# Designing a minibinder against Pontibacter TonB

The site on the energy transducer TonB from Pontibacter poses two chemical problems at once. A β-strand offers backbone groups that need hydrogen-bond partners, while the neighbouring helix and loop mix greasy side chains with polar ones. A 92-residue minibinder has to fit both surfaces with a single fold. All structures and outcomes here are model predictions, and none comes from an experiment.

Target sequence: MIMKNHTLTKTALHVFFSACLFATASCSTDEDPTAVAVQQQEKATVKRTDASKPYTYVEQMPEFKGGNEALLSFLGTNIKYPEAAQEAKVEGLTVVKFTVEENGSVTNIQTVKSLSPETDQEAVRVVKMTSGNWAPGKQDGETVRVDYTLPIRFALK

Starting binder: QQILFLVLRDNQGASFIMIIFGDDEDDEEDDREAIKEFLRFFLRNGILTEEQVRELYAKPLFRNENGNYFFRFTLTDPEAARRFFEFLRRRR

In silico complex, binder last:
């Protein structure tokens, strides 16, 4: 009983320190969740000539109703770590891309970084639940379709 | 114990982060200790300021509708955000 609590705490602490103590230079700086999230802003300078194609970045990005705090609360309430993924000790990153339409609906949901079928399916499920709760993006004063990227990291202690 | 990281960025460069703890027994003391360990690590590594850590320590823990404890914070300093994302990338 006492060792259970200490084991959990120590395991979490060791994982954090290991991640920080080994600086590895690697060519994997592309395609990580950090880079994807950061690059989302830099793409806002691309001018679109095809009105039907979603923008990648715009002057005013889509916003979940109530702001990012509301989006986090919504996702945090509804997302689950799938039991099959827990049993299989699956950890890592799932990244989902989707289109926020002019009317605030969500379409074209796809996994752009896959972790496992179960975690990917769960991420897609919660993204679908956000449909209808978005204020759409705007460019040059017009409501436009915008692609949005959501990274989710699944971890176990 | 499960840990979920949710990360959002706005077009101003701010990063909104939520960390959610899943627990088979839903033990508040274990989750509170895990939160303290995260906060000490984030402070030591320049991810959170002393003021942010103090504010997070002062708040009671809140549970979402699933009974999971969580905490959330915002990073507006690009260097702090870079350090957090580096930490996040190194987790398996």
């Amino acid at each position: 009983m006492i060792m259970k609590n200490h084991t959990l705490t120590k395991t979490a602490l060791h994982v954090f320190f290991s991640a920080c103590l080994f600086a590895t230079a690697s060519c994997s700086t592309d395609e990580d969740p950090t880079a994807v999230a950061v690059q989302q802003q830099e793409k806002a300078t691309v001018k679109r000539t095809d009105a039907s194609k979603p923008y990648t970045y715009v002057e005013q990005m889509p916003e979940f109703k109530g702001g990012n705090e509301a989006l986090l609360s919504f996702l945090g309430t509804n997302i689950k770590y799938p039991e099959a993924a827990q049993e299989a000790k699956v950890e890592g990153l799932t990244v989902v891309k989707f289109t926020v339409e002019e009317n605030g609906s969500v379409t074209n949901i796809q996994t752009v970084k896959s972790l496992s079928p179960e975690t990917d399916q769960e991420a897609v499920r919660v993204v679908k639940m956000t449909s209808g709760n978005w204020a759409p993006g705007k460019q040059d004063g017009e409501t436009v379709r915008v692609d949005y990227t959501l990274p989710i990291r699944f971890a176990l202690k | 114990q499960q840990i979920l990281f949710l990360v959002l960025r706005d077009n101003q460069g701010a990063s909104f982060i939520m960390i959610i703890f899943g627990d088979d027994e839903d033990d508040e003391e274990d989750d509170r200790e895990a939160i303290k360990e995260f906060l000490r690590f984030f402070l030591r590594n320049g991810i959170l300021t002393e003021e942010q850590v103090r504010e997070l320590y002062a708040k009671p823990l809140f549970r979402n509708e699933n009974g999971n404890y969580f905490f959330r914070f915002t990073l507006t300093d690009p260097e702090a955000a870079r350090r957090f994302f580096e930490f996040l990338r190194r987790r398996r």

The starting binder is the first working design. Its first strand pairs with the target's backbone at Arg153, Ala155 and Lys157. Each change below is made in the binder, and each candidate is compared with the current working design.

## 1. R9V

Arg9, on the binder's first strand, only grazes target Tyr148. The valine candidate is expected to be a weaker binder and is dropped. The model cannot place it reliably, and so faint an original contact does little to explain the loss.

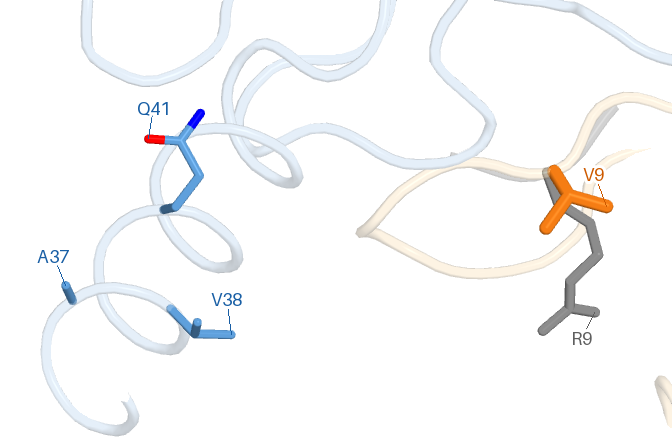
R9V is shown with target Ala37, Val38 and Gln41, with the old side chain gray, the new one orange and target residues blue. The close-ups each come from a single predicted structure, whose polar contacts are dashed; the discussion ignores those that don't recur across predictions.

## 2. R72P

Binder Arg72, on the third strand, hydrogen-bonds to target Ser73. With proline here, a weaker binder is expected, and the change is discarded. No dependable pose emerges. Proline cannot make that side-chain bond and lacks a backbone NH, so it may also disturb the binder's sheet.

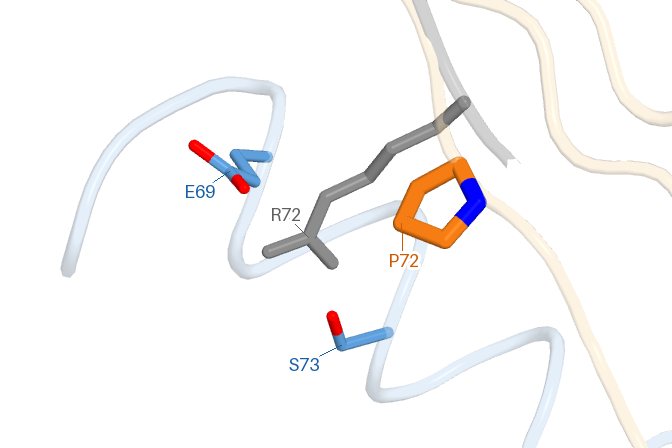
R72P is shown with target Glu69 and Ser73.

## 3. R9T, E65L and R90V

In the binder, Arg9 brushes target Tyr148, loop residue Glu65 rests against target Thr77, and Arg90 has no lasting partner. This candidate is expected to be a weaker binder and is set aside. Its placement is uncertain. Both replacements tried at position 9 are short and β-branched, but the accompanying changes prevent blaming threonine alone.

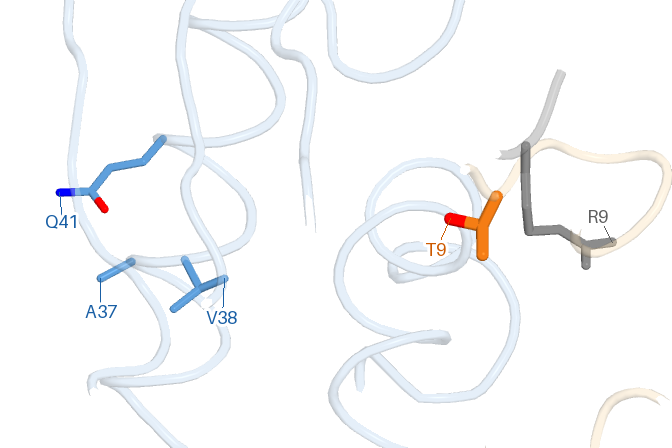
R9T is shown with target Ala37, Val38 and Gln41.

## 4. L4E

Leu4, on the binder's first strand, nestles against target Ile79 and Phe154. Glutamate is expected to make a much weaker binder, so leucine stays. The model finds no reliable arrangement, probably because a carboxylate among these hydrophobic groups gives up water without gaining a compensating partner.

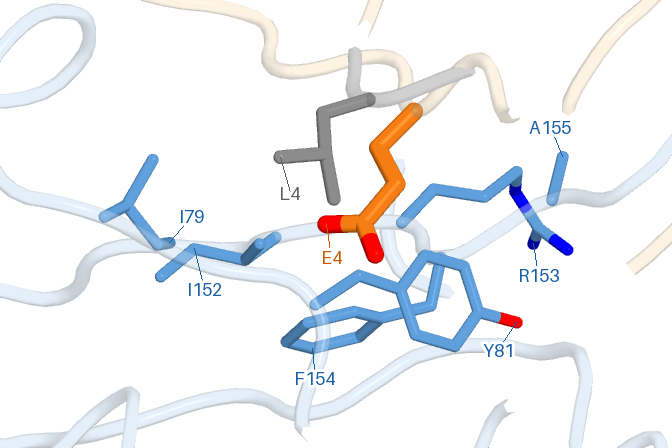
L4E, laid onto the earlier design's pose, is shown with target Ile79, Tyr81, Ile152 and Phe154.

## 5. F38Y

Phe38, in the binder's first helix, has no persistent contact with the target. The tyrosine candidate is expected to be a stronger binder and becomes the working design.

Tyr38 has no steady partner either, but the pose moves. Binder Arg89 meets target Thr34, and binder Asn64 leaves target Thr77. The hydroxyl may act indirectly, through the binder's own packing, though the contacts do not establish a cause.

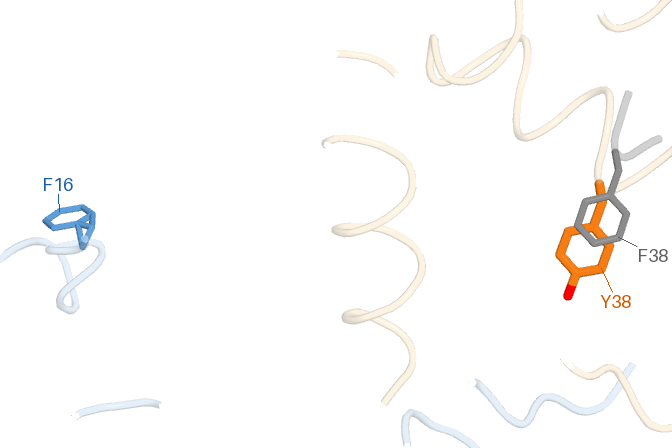
F38Y is shown with target Phe16.

## 6. F21Y

Phe21, on the binder's second strand, also lacks a steady target contact. Here the added hydroxyl is expected to give a weaker binder, and it is not kept.

Tyr21 hydrogen-bonds to the backbone of target Ile79. In the altered pose, binder Leu4 gains contact with target Ile79 and Tyr81, while binder Arg89 loses target Thr34. The new bond may not repay the cost of taking the hydroxyl out of water.

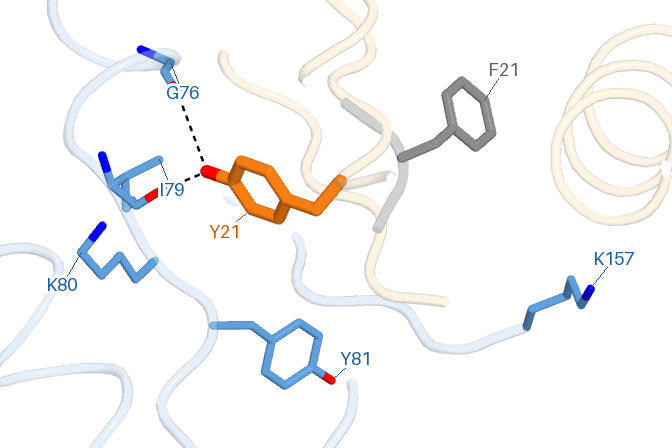
F21Y is shown with target Gly76, Ile79, Lys80 and Tyr81.

## 7. E65Q

Binder Glu65 lies in a loop against target Thr77. The glutamine candidate is expected to bind about equally well, so the working design stands. Gln65 keeps the contact despite a shift in pose, suggesting that the negative charge matters little here.

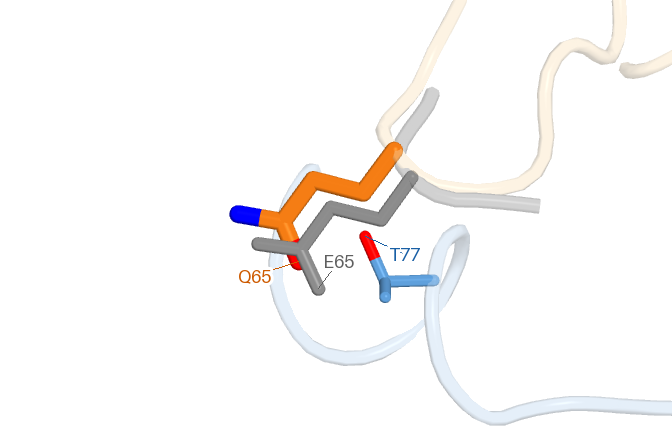
E65Q is shown with target Thr77.

## 8. V7G

Val7, on the binder's first strand, skims target Leu150 and Pro151. With glycine, the candidate is expected to be a much stronger binder, and it takes over as the working design.

Gly7 still only skims those residues, but the binder settles differently. Its Gln2 gains target Leu156, Leu4 gains Ile79, and Ile17 replaces Met18 against target Leu72. Binder Ile20 leaves target Gly76, and binder Asn11 loses a hydrogen bond to the backbone of target Glu59. Glycine is usually unfavourable in strands, but its small size and flexibility may let this sheet seat better.

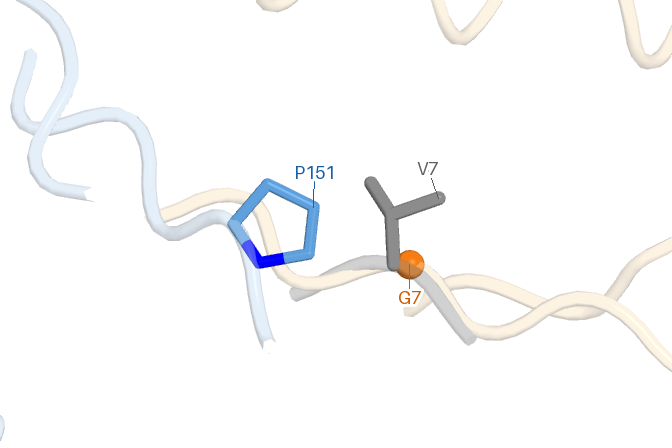
V7G is shown with target Pro151.

## 9. F5T

Binder Phe5 pairs backbone to backbone with target Arg153 and lays its side chain against that residue. Threonine is expected to yield a much weaker binder and is rejected. No trustworthy pose results. Although threonine suits strands, it probably cannot replace the broad surface that a ring offers arginine.

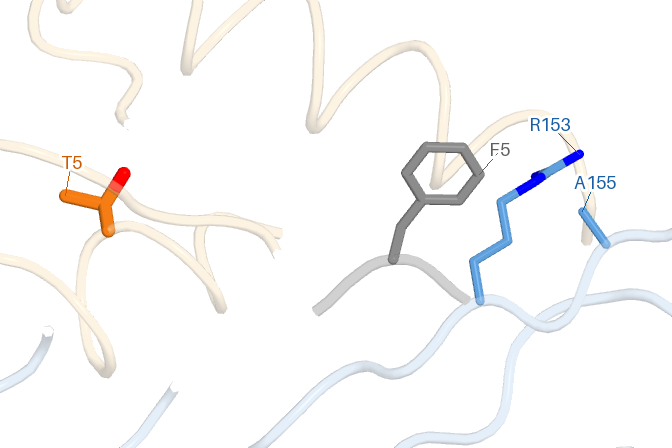
F5T, laid onto the earlier design's pose, is shown with target Arg153 and Ala155.

## 10. I19G

Ile19, on the binder's second strand, now covers Gly76 in the target helix. A much weaker binder is expected from the glycine candidate, which is dropped. The pose shifts and Gly19 has no steady contact. Target Gly76 has no side chain, so the binder probably must supply the bulk that fills this space.

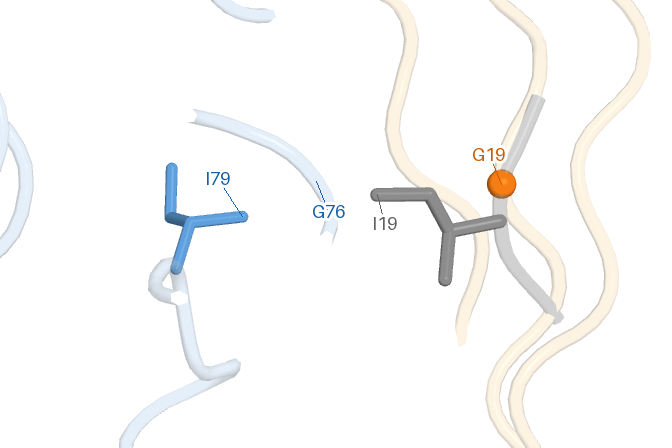
I19G is shown with target Gly76 and Ile79.

## 11. I19Y

The same binder Ile19, over target Gly76, becomes tyrosine. This candidate is expected to be a much weaker binder, and isoleucine remains.

Tyr19 touches Gly76 and hydrogen-bonds to the backbone of target Ser73. As the pose moves, binder Asp10 gains a hydrogen bond to target Asn68, but binder Phe70 loses Gly76. Together, the glycine and tyrosine results suggest a space suited to a medium-sized aliphatic group.

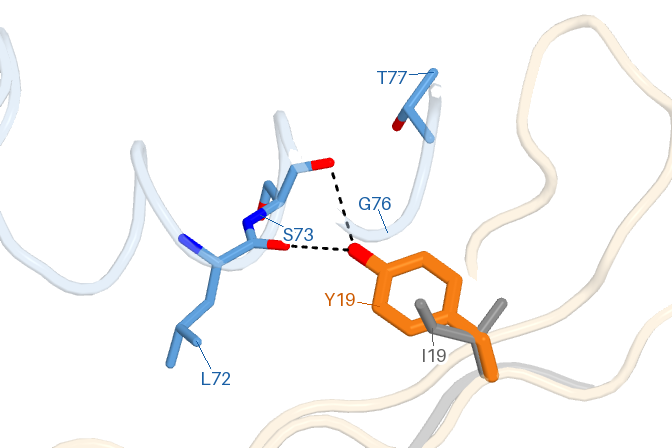
I19Y is shown with target Leu72, Ser73, Gly76 and Thr77, with the old binder laid onto the new pose.

## 12. L8Y

Leu8, on the binder's first strand, sits against target Asn68, Leu71 and Leu72. Tyrosine leaves the expected binding strength essentially unchanged and is not adopted.

Tyr8 keeps those neighbours and reaches target Tyr148, to which the backbone of binder Arg9 now hydrogen-bonds. There seems to be room for a ring, with no net reward for the extra contacts.

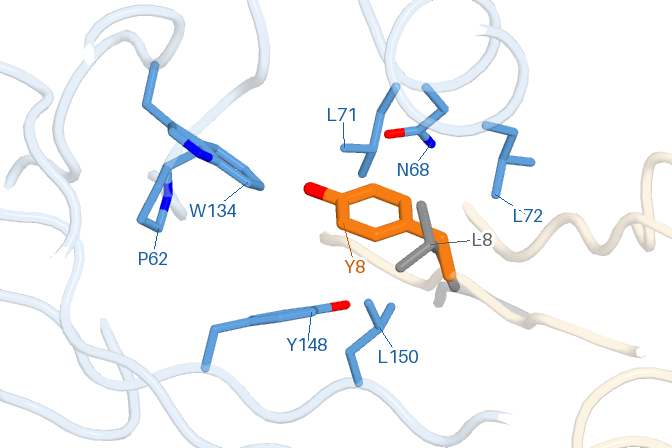
L8Y is shown with target Asn68, Leu71, Leu72 and Tyr148.

## 13. I3L

Binder Ile3 pairs with the backbone of target Ala155 and also touches it through its side chain. Its isomer leucine is expected to make a much weaker binder and is discarded.

Leu3 preserves both interactions and adds target Lys157, so the contacts do not explain the drop. One possibility is that β-branched isoleucine holds the strand's shape better.

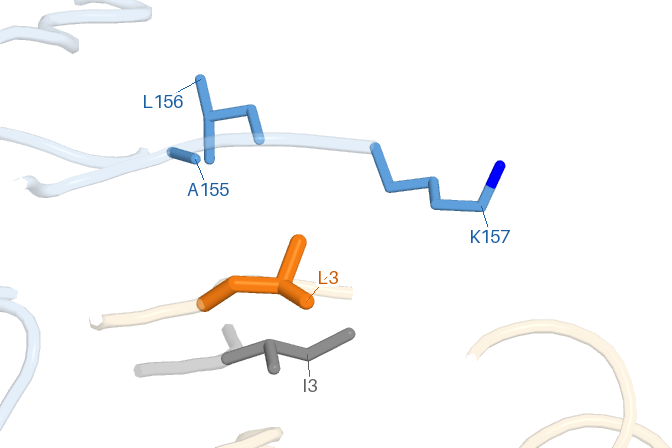
I3L is shown with target Ala155, Leu156 and Lys157.

## 14. L4I, I17M and R89Y

Binder Leu4 contacts target Ile79 and Phe154, Ile17 on the second strand contacts target Leu72, and Arg89 in the third helix contacts target Leu93. The combination is expected to be a stronger binder, and all three changes enter the working design.

Ile4 adds target Tyr81, Met17 keeps Leu72, and Tyr89 spans Leu93 and Pro151. Binder Phe70 gains target Thr77, while target Arg153 loses a hydrogen bond from the backbone of binder Phe87 and side-chain contact with binder Leu88. Better coverage of nonpolar surface is a plausible reason, but no single change can be credited.

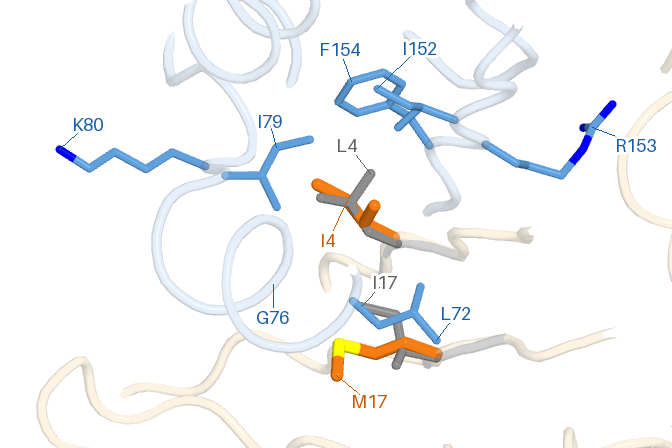
L4I and I17M are shown with target Leu72, Gly76, Ile79 and Phe154.

## 15. N11Q, M18L and A34I

The binder's loop residue Asn11 and second-strand Met18 have no steady target partners, while Ala34 in its first helix touches target Lys157. The candidate is expected to be a weaker binder and is not retained.

Gln11 and Leu18 make no lasting contacts, and Ile34 still touches Lys157. These contacts offer no explanation, although strain within the binder is possible.

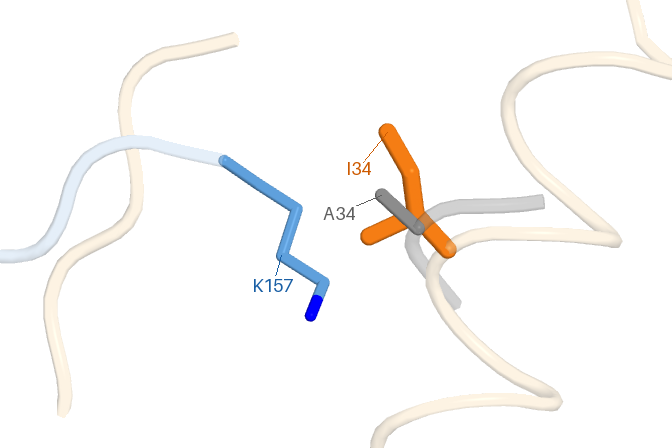
A34I is shown with target Lys157.

## 16. F5T

Binder Phe5, still paired with and lying against target Arg153, becomes threonine in the updated working design. The result is expected to be a weaker binder, so phenylalanine stays.

Thr5 keeps the backbone pairing but loses the side-chain contact. Binder Phe87 also leaves Arg153, binder Ile3 trades side-chain contact with target Ala155 for Lys157, and the backbone of binder Arg9 loses its bond to target Asn68. As in candidate 9, the ring appears to supply something that strand pairing alone cannot.

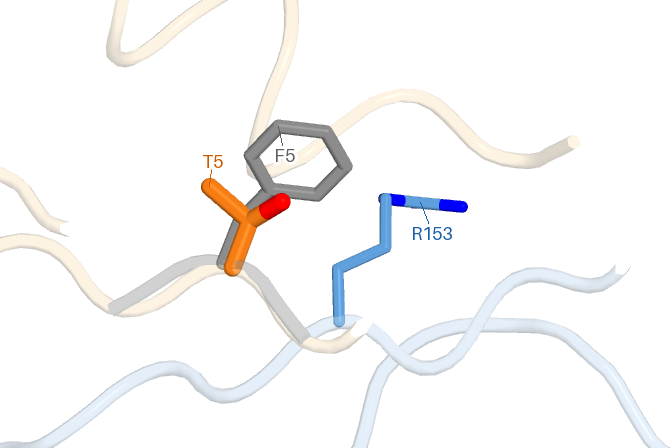
F5T is shown with target Arg153, with the old binder laid onto the new pose.

## 17. M17F, L88I and Y89F

Binder Met17 rests on target Leu72. In the binder's third helix, Leu88 touches target Pro151 and bonds through its backbone to Arg153, while Tyr89 covers target Leu93 and Pro151. A much weaker binder is expected, and these changes are dropped.

Phe17 scarcely reaches Leu72, Ile88 loses Pro151 but keeps its hydrogen bond, and Phe89 adds target Ile152 and Arg153. In the shifted pose, binder Phe16 and Met18 meet the target helix, and Ile4 gains target Lys80. Meanwhile binder Arg9, Ile19 and Phe21 lose target Asn68, Gly76 and Lys80, respectively. The second strand may be seated less well, but the individual effects cannot be separated.

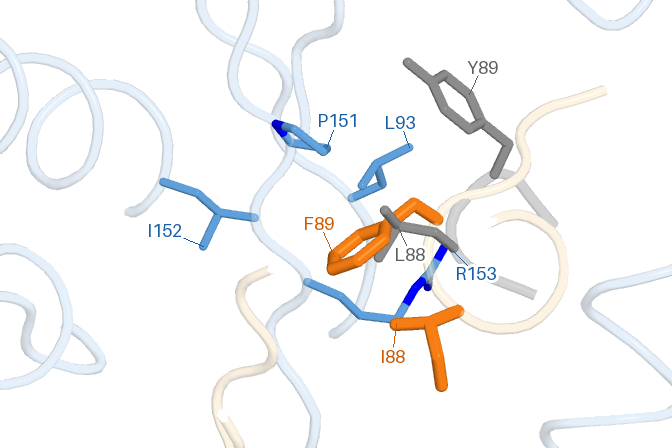
Y89F and L88I are shown with target Leu93, Pro151, Ile152 and Arg153, with the old binder laid onto the new pose.

## What this target wants from a binder

The best design is candidate 14, carrying L4I, V7G, I17M, F38Y and R89Y. It is expected to be a much stronger binder than the start, and its interface is predicted with confidence.

Final binder: QQIIFLGLRDNQGASFMMIIFGDDEDDEEDDREAIKEYLRFFLRNGILTEEQVRELYAKPLFRNENGNYFFRFTLTDPEAARRFFEFLYRRR

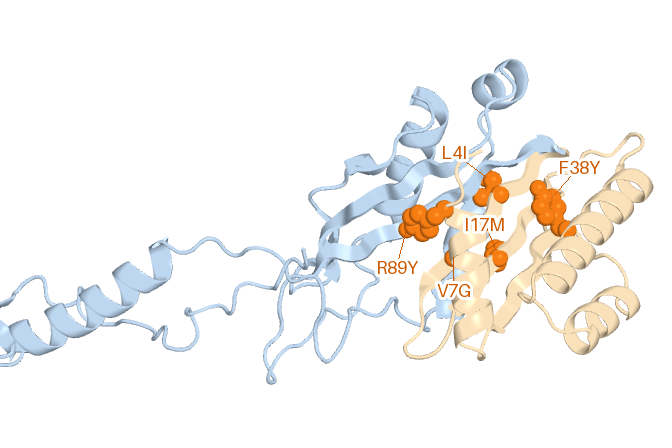
The whole final complex shows the target in pale blue and the binder in pale orange, with side chains that differ from the start as orange spheres.

The predictions favor a binder strand whose Gln1, Ile3 and Phe5 pair with target Lys157, Ala155 and Arg153. Along it, they prefer isoleucine to leucine at position 3, a hydrophobic group at 4 against target Ile79, Tyr81 and Phe154, an aromatic ring at 5, and glycine over valine at 7. Position 8 accepts leucine or tyrosine.

Against the target helix, the favored design places Met17 on Leu72 and medium-sized Ile19 over Gly76, while binder Arg72 hydrogen-bonds to Ser73 and forms a salt bridge with Glu69. Binder Leu88 and Tyr89 cover target Pro151, with Tyr89 also reaching Leu93. Binder Tyr38 ends up against target Lys157, which forms a salt bridge with binder Glu37.

The predictions argue against glutamate at binder position 4, threonine at 5, valine at 9, glycine or tyrosine at 19, tyrosine at 21 and proline at 72. Across these candidates, a well-seated sheet appears to matter more than an extra hydrogen bond.